A phenylalanine sits on a beta strand of the Pedobacter tail-completion protein, with an arginine close by. Together they offer an aromatic surface and a positive charge to our binder, a nanobody. All structures and binding outcomes here are computed, and none is measured at the bench.

Target sequence: MGTTTALSAQESIFNRLIAADVINTSSLTGGIFKNRRPKDSLKEDIVVRVFIMNAEQVQEGVINVNIHVPNLNLTNDSTQPDEDRLIRITDIVVSALKDYRGYDYWFTIKVPGMPYPDDNNWFSNIQVEFTTLLK

Starting nanobody: QVQLVESGGGLVQAGGSLRLSCAASGIDVDDYDMGWYRQAPGKERELVAGISDDVNMTYYADSVKGRFTISRDNAKNTVYLQMNSLKPEDTAVYYCAAAGWDDVEYKYWGQGTQVTVSS

Numbering runs sequentially along each chain, without an antibody scheme. At the start, binder Asp33, Leu47 and Tyr59 rest against that phenylalanine, Phe51, while binder Asp33 and Asp53 form salt bridges with the arginine, Arg49. Each candidate is compared with the parent sequence, the best design so far.

If we swap in G100L, does the binder hold the target any differently?

Prediction: Not really; modelled binding is about the same. In the binder's CDR3 loop, glycine and leucine alike only graze target Arg49, so the added bulk finds no new partner. The mutation is left behind.

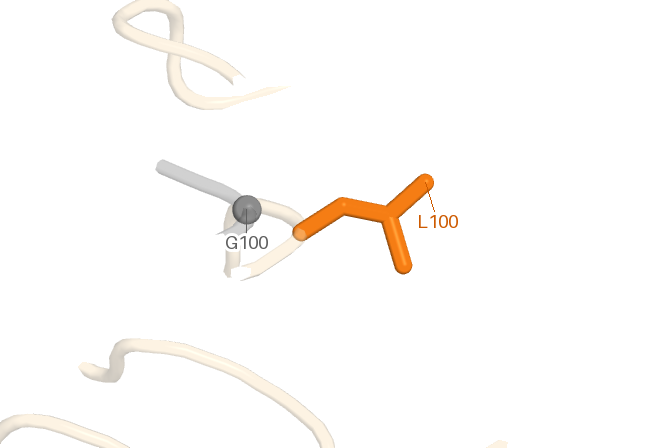
G100L, with the old side chain gray and the new one orange; target residues, blue in close-ups, are too distant to appear here. Dashes in these pictures mark polar contacts in a single prediction; the text counts only contacts that most of the models share.

Does D54A/W101L impair binding?

Prediction: Yes, binding is expected to suffer, and the pair is dropped. In the parent sequence, Asp54 only brushes target Arg49, while Trp101 lies against target Arg36 and hydrogen-bonds to Arg49 through its backbone. The candidate has no reliable placement on the target, and neither mutation can be blamed alone.

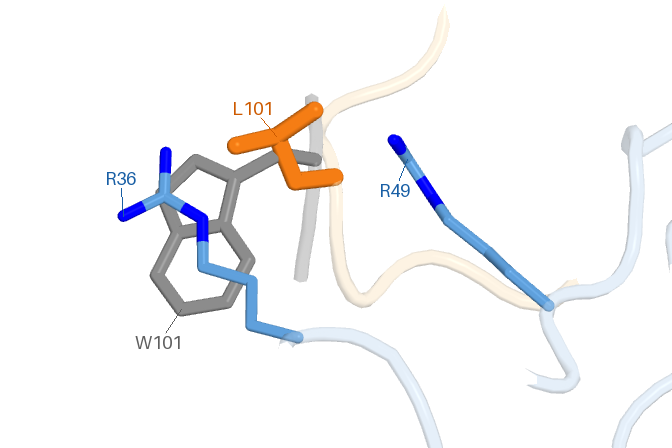
W101L, overlaid on the parent's pose, with target Arg36 and Arg49.

What should we expect from D33N relative to the parent sequence?

Prediction: Likely impaired binding, so binder Asp33 stays. This CDR1 residue pairs with target Arg49 and leans on Phe51, whereas the asparagine version cannot be positioned with confidence. Asparagine keeps the shape but removes the charge, suggesting that the salt bridge matters.

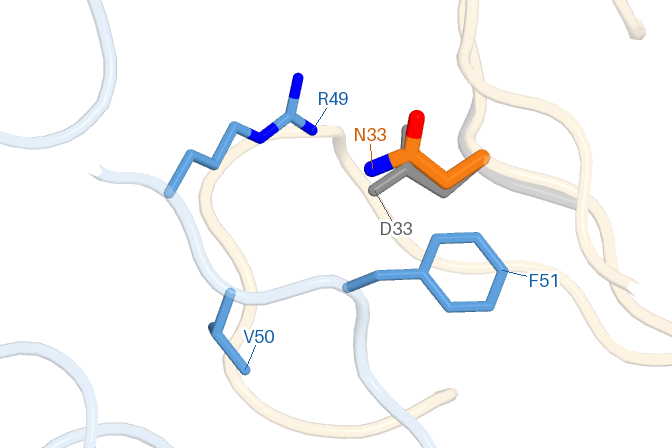
D33N, overlaid on the parent's pose, with target Arg49, Val50 and Phe51.

What does V104P do to complex formation?

Prediction: Complex formation is predicted to be favoured, and V104P is carried forward. Valine touches target Leu7, while proline has no consistent partner at this stage. The binder shifts, bringing its Asp33 and Tyr37 against target Ile52 and taking its Leu47 off target Met53. Proline restricts the backbone, so it may help by shaping CDR3.

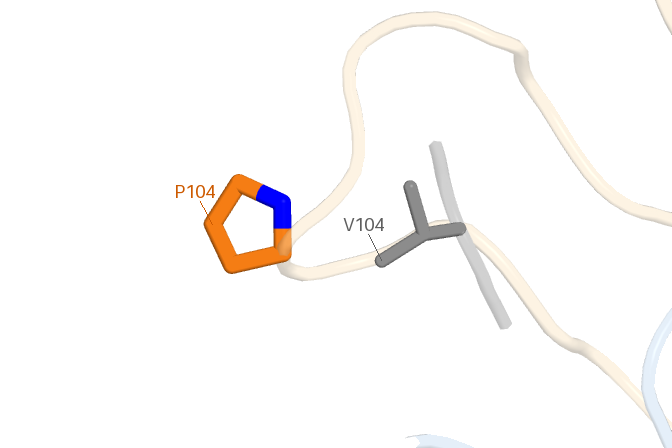
V104P, with the old binder overlaid on the new pose and no target residue near enough to draw.

How does M57V/W101I look for binding?

Prediction: Promising: computed binding improves, and both mutations join the parent sequence. In CDR2, Val57 keeps methionine's contacts with target Tyr116, Phe123 and Asn125 but gives up Asn64. Binder Ile101 rests on target Arg49, as tryptophan does in the parent. Elsewhere, binder Tyr37 and Arg45 reach target Ala55 and binder Glu105 meets target Met53, while the recent Ile52 contacts lapse. Smaller side chains may let the binder settle differently, but their contributions cannot be separated.

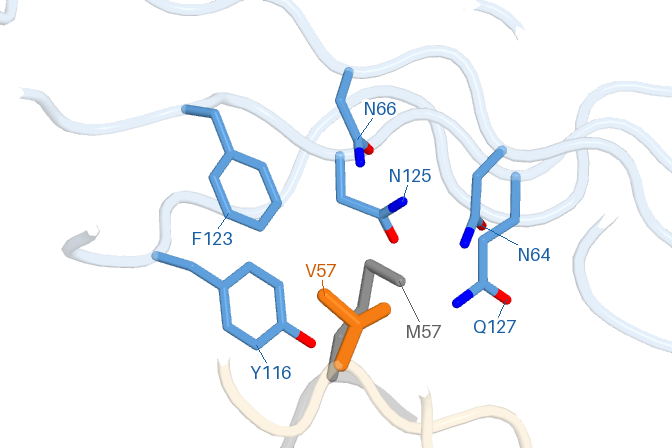
M57V among target Asn64, Tyr116, Phe123 and Asn125.

In which direction does S52D shift affinity?

Prediction: Upward; predicted affinity rises, and S52D is kept. Serine and aspartate both sit against target Phe51. Binder Val57 leaves target Asn125, and binder Asp54 ends up near the like-charged target Asp118. These contacts do not explain the gain.

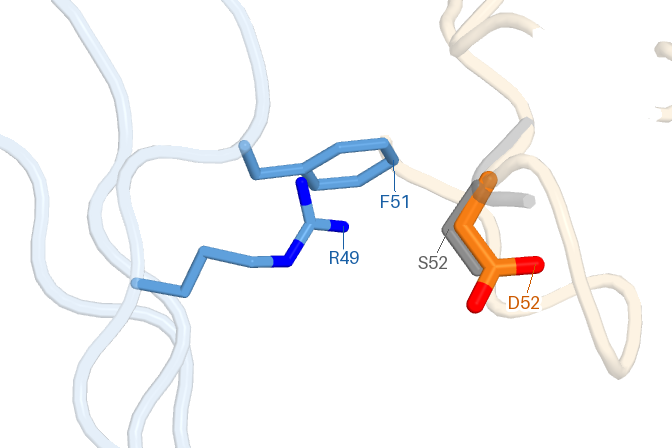
S52D beside target Arg49 and Phe51.

Does swapping in E105L change the binder's hold?

Prediction: Yes, its modelled hold weakens, so Glu105 remains. The glutamate hydrogen-bonds to the backbone of target Ala6 and lies against Met53. Leucine's side chain cannot make that bond and scarcely reaches Met53, which plausibly accounts for the loss.

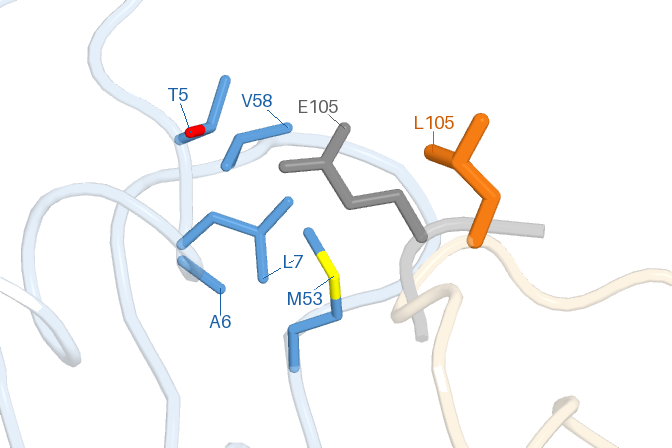
E105L near target Thr5, Ala6, Leu7 and Met53.

Does D53E impair binding?

Prediction: No; binding is expected to stay about level, and the parent sequence is unchanged. By now binder Asp53 only skims target Arg49, so little seems to be lost when glutamate finds no lasting contact. Binder Pro104 picks up target Leu7 without evident benefit.

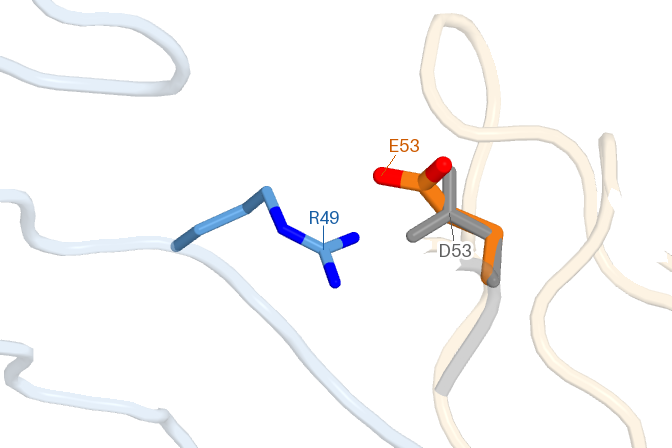
D53E with target Arg49.

How should D33W compare with the parent sequence?

Prediction: Binding is likely to be severely impaired, and the mutation is discarded. Tryptophan presses against target Phe51 and Ile52 and even hydrogen-bonds to the Phe51 backbone, but it forfeits the salt bridge to Arg49. Extra surface apparently cannot replace that charge pair.

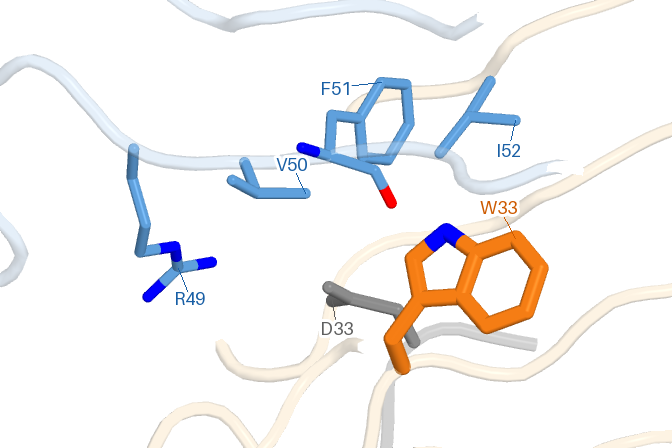
D33W alongside target Arg49, Val50, Phe51 and Ile52.

How does D53G affect complex formation?

Prediction: Complex formation is predicted to be disfavoured, so binder Asp53 stays. Its faint contact with target Arg49 disappears, and binder Asp52 pairs with that arginine. Meanwhile, binder Val55 loses target Tyr116 and Asp118. Since glutamate is tolerated here, glycine's flexibility may be unsettling CDR2.

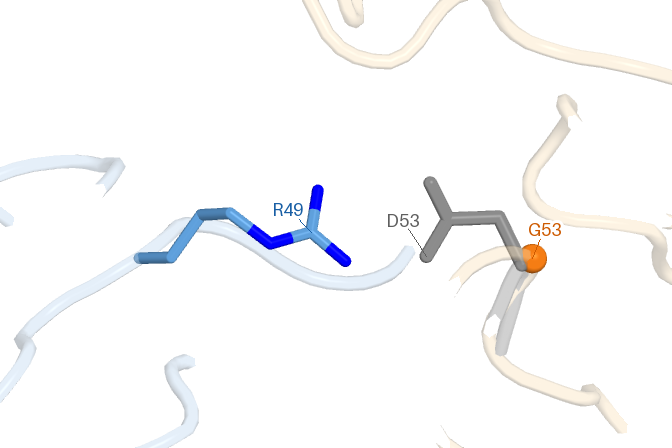
D53G with target Arg49.

How does T58I/E105D look for binding?

Prediction: Very poor; computed binding deteriorates sharply, and neither mutation is kept. Binder residue 58 retains its backbone hydrogen bond to target Gln127. Binder Asp105 still bonds to target Ala6 but trades packing against Met53 for Thr5 and Ala6. These modest changes leave the size of the drop unexplained, and either mutation could be responsible.

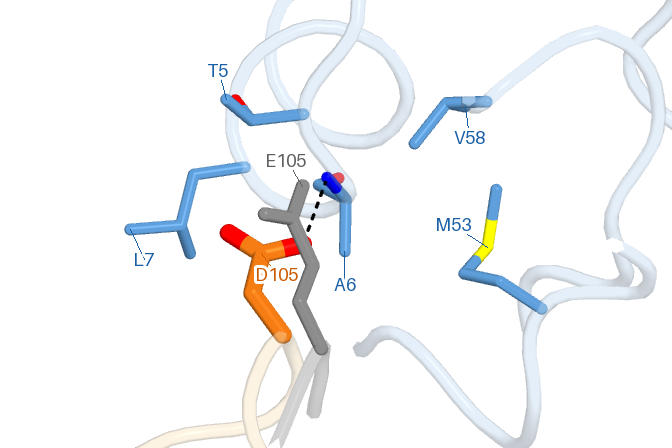
E105D near target Thr5, Ala6, Leu7 and Met53.

Which way does I51M move affinity?

Prediction: Downward; predicted affinity drops, and the binder keeps Ile51. Both side chains make only glancing contact with target Phe51, so the interface offers no explanation. The cost may lie in the nanobody's own packing.

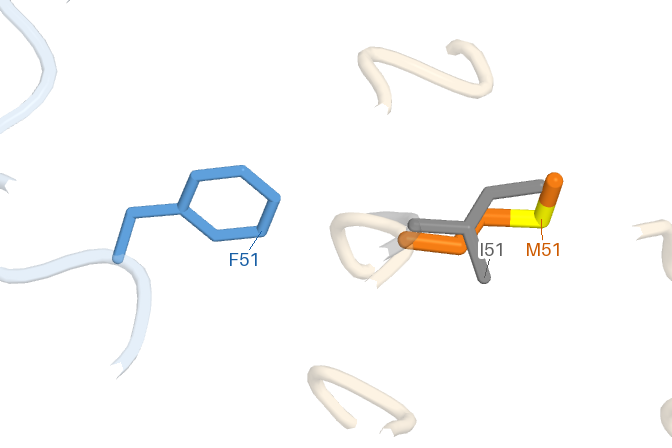
I51M with target Phe51.

With D33Y swapped in, does the binder hold on any differently?

Prediction: Yes, its expected hold is far weaker, and Asp33 stays. Tyrosine touches target Phe51 and Arg49 and hydrogen-bonds to the latter, but cannot supply a salt bridge. Binder Glu105 also moves its hydrogen bond from target Ala6 to Thr3. Every neutral replacement tried at binder position 33 fares worse, pointing to a need for negative charge.

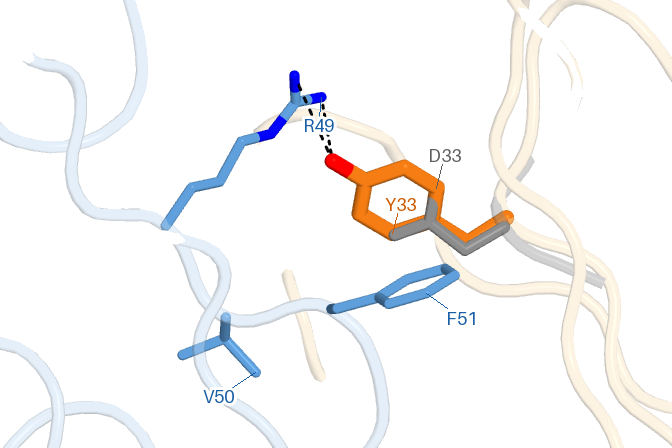
D33Y alongside target Arg49, Val50 and Phe51.

Does A99Q impair binding?

Prediction: No, it improves modelled binding and enters the parent sequence. Alanine has no stable contact with the target. Glutamine reaches from CDR3 to hydrogen-bond with the backbone of target Phe51 and Met53, and nestles against Ile52 and Met53. Its amide suits a strand's exposed backbone, which seems to outweigh binder Tyr59 losing target Gln127 and binder Glu105 losing Met53.

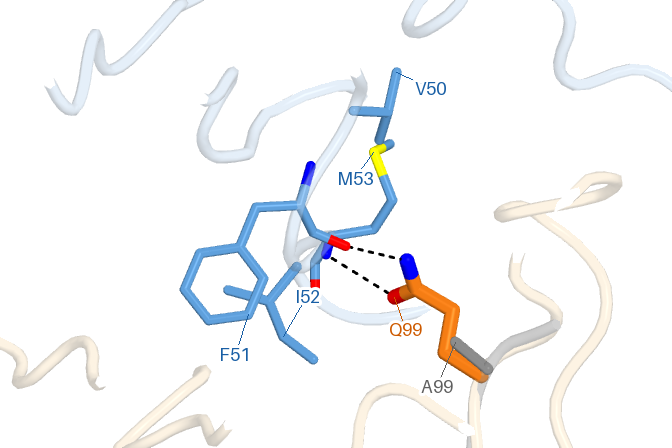
A99Q beside target Val50, Phe51, Ile52 and Met53.

What outcome should we expect from V57P?

Prediction: Likely much weaker binding than the parent sequence, which stands. In that parent, Val57 touches target Phe51, Tyr116 and Phe123. Proline exchanges Phe51 for Asn125, and a new salt bridge from binder Asp52 to target Arg49 does not rescue it. The lost aromatic contact or a strained backbone may be the cause.

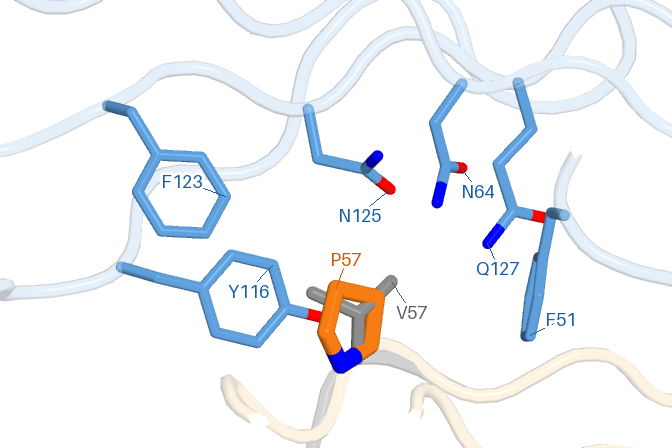
V57P among target Phe51, Tyr116, Phe123 and Asn125.

What does G35D/I51T mean for complex formation?

Prediction: It is predicted to be strongly disfavoured, and the pair is set aside. Before and after, binder positions 35 and 51 hardly reach target Ile52 and Phe51, respectively. Yet binder Tyr37 and Arg45 lose target Ala55, and binder Gln99 loses target Ile52. One or both mutations may disturb the nanobody's binding face indirectly.

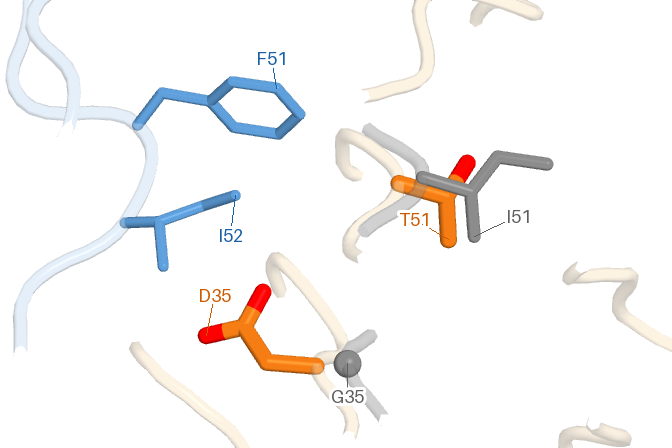
G35D/I51T with target Phe51 and Ile52.

How does V57N look for binding?

Prediction: Very poor; computed binding falls steeply, so Val57 remains. Asparagine hydrogen-bonds to target Tyr116, Asn125 and Gln127 but abandons valine's packing against Phe51, Tyr116 and Phe123. This aromatic patch appears to prefer a nonpolar partner, perhaps because an amide must shed water to enter it.

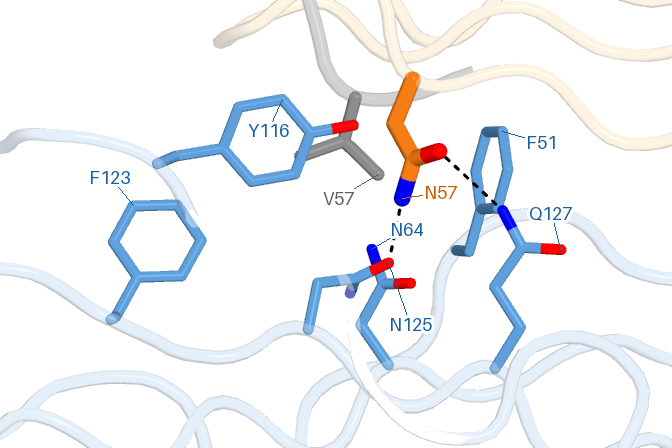
V57N among target Phe51, Tyr116, Phe123, Asn125 and Gln127.

In which direction does V57L/D102N shift affinity?

Prediction: Downward; affinity is expected to drop, and both mutations are discarded. Binder Leu57 swaps target Phe51 for Asn125. Binder Asn102 gives up aspartate's salt bridge to target Arg36 and merely brushes Leu7, although binder Asp53 and Asp54 now pair with that arginine. Either change could carry the cost.

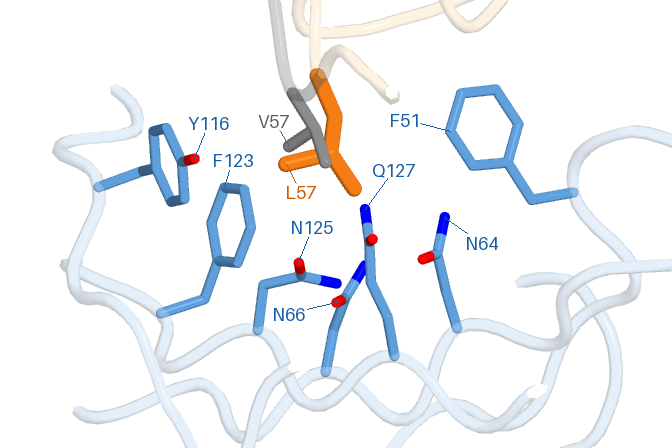
V57L among target Phe51, Tyr116, Phe123 and Asn125.

The best design overall carries S52D/M57V/A99Q/W101I/V104P. It is predicted to bind far better than the starting nanobody, with a confidently modelled interface.

Final sequence: QVQLVESGGGLVQAGGSLRLSCAASGIDVDDYDMGWYRQAPGKERELVAGIDDDVNVTYYADSVKGRFTISRDNAKNTVYLQMNSLKPEDTAVYYCAAQGIDDPEYKYWGQGTQVTVSS

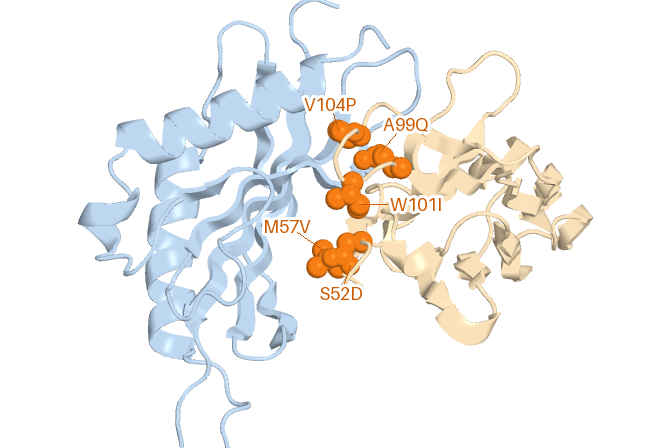
The whole final complex, with the target pale blue, the binder pale orange and side chains that differ from the start as orange spheres.

So what does this target want? The predictions favour a binder that follows the strand around target Phe51. That means an aspartate at binder position 33 to meet target Arg49, and a glutamine at binder position 99 to bond with the strand's backbone. Binder Tyr37, Leu47 and Tyr59 also line this stretch, though no candidate tests them. At binder position 57, compact, nonpolar valine appears best suited to target Phe51, Tyr116 and Phe123.

Around that core, the predictions favour binder Pro104 and Asp52, for reasons the contacts leave open, along with keeping Ile51, Glu105 and an acidic residue at position 53. Support for binder Ile101 and Asp102 comes only from paired mutations. The changes to avoid are neutral residues at binder position 33, glycine at 53, and proline or asparagine at 57. New hydrogen bonds bring no predicted gain here when they cost the salt bridge to target Arg49 or the packing against the aromatic patch.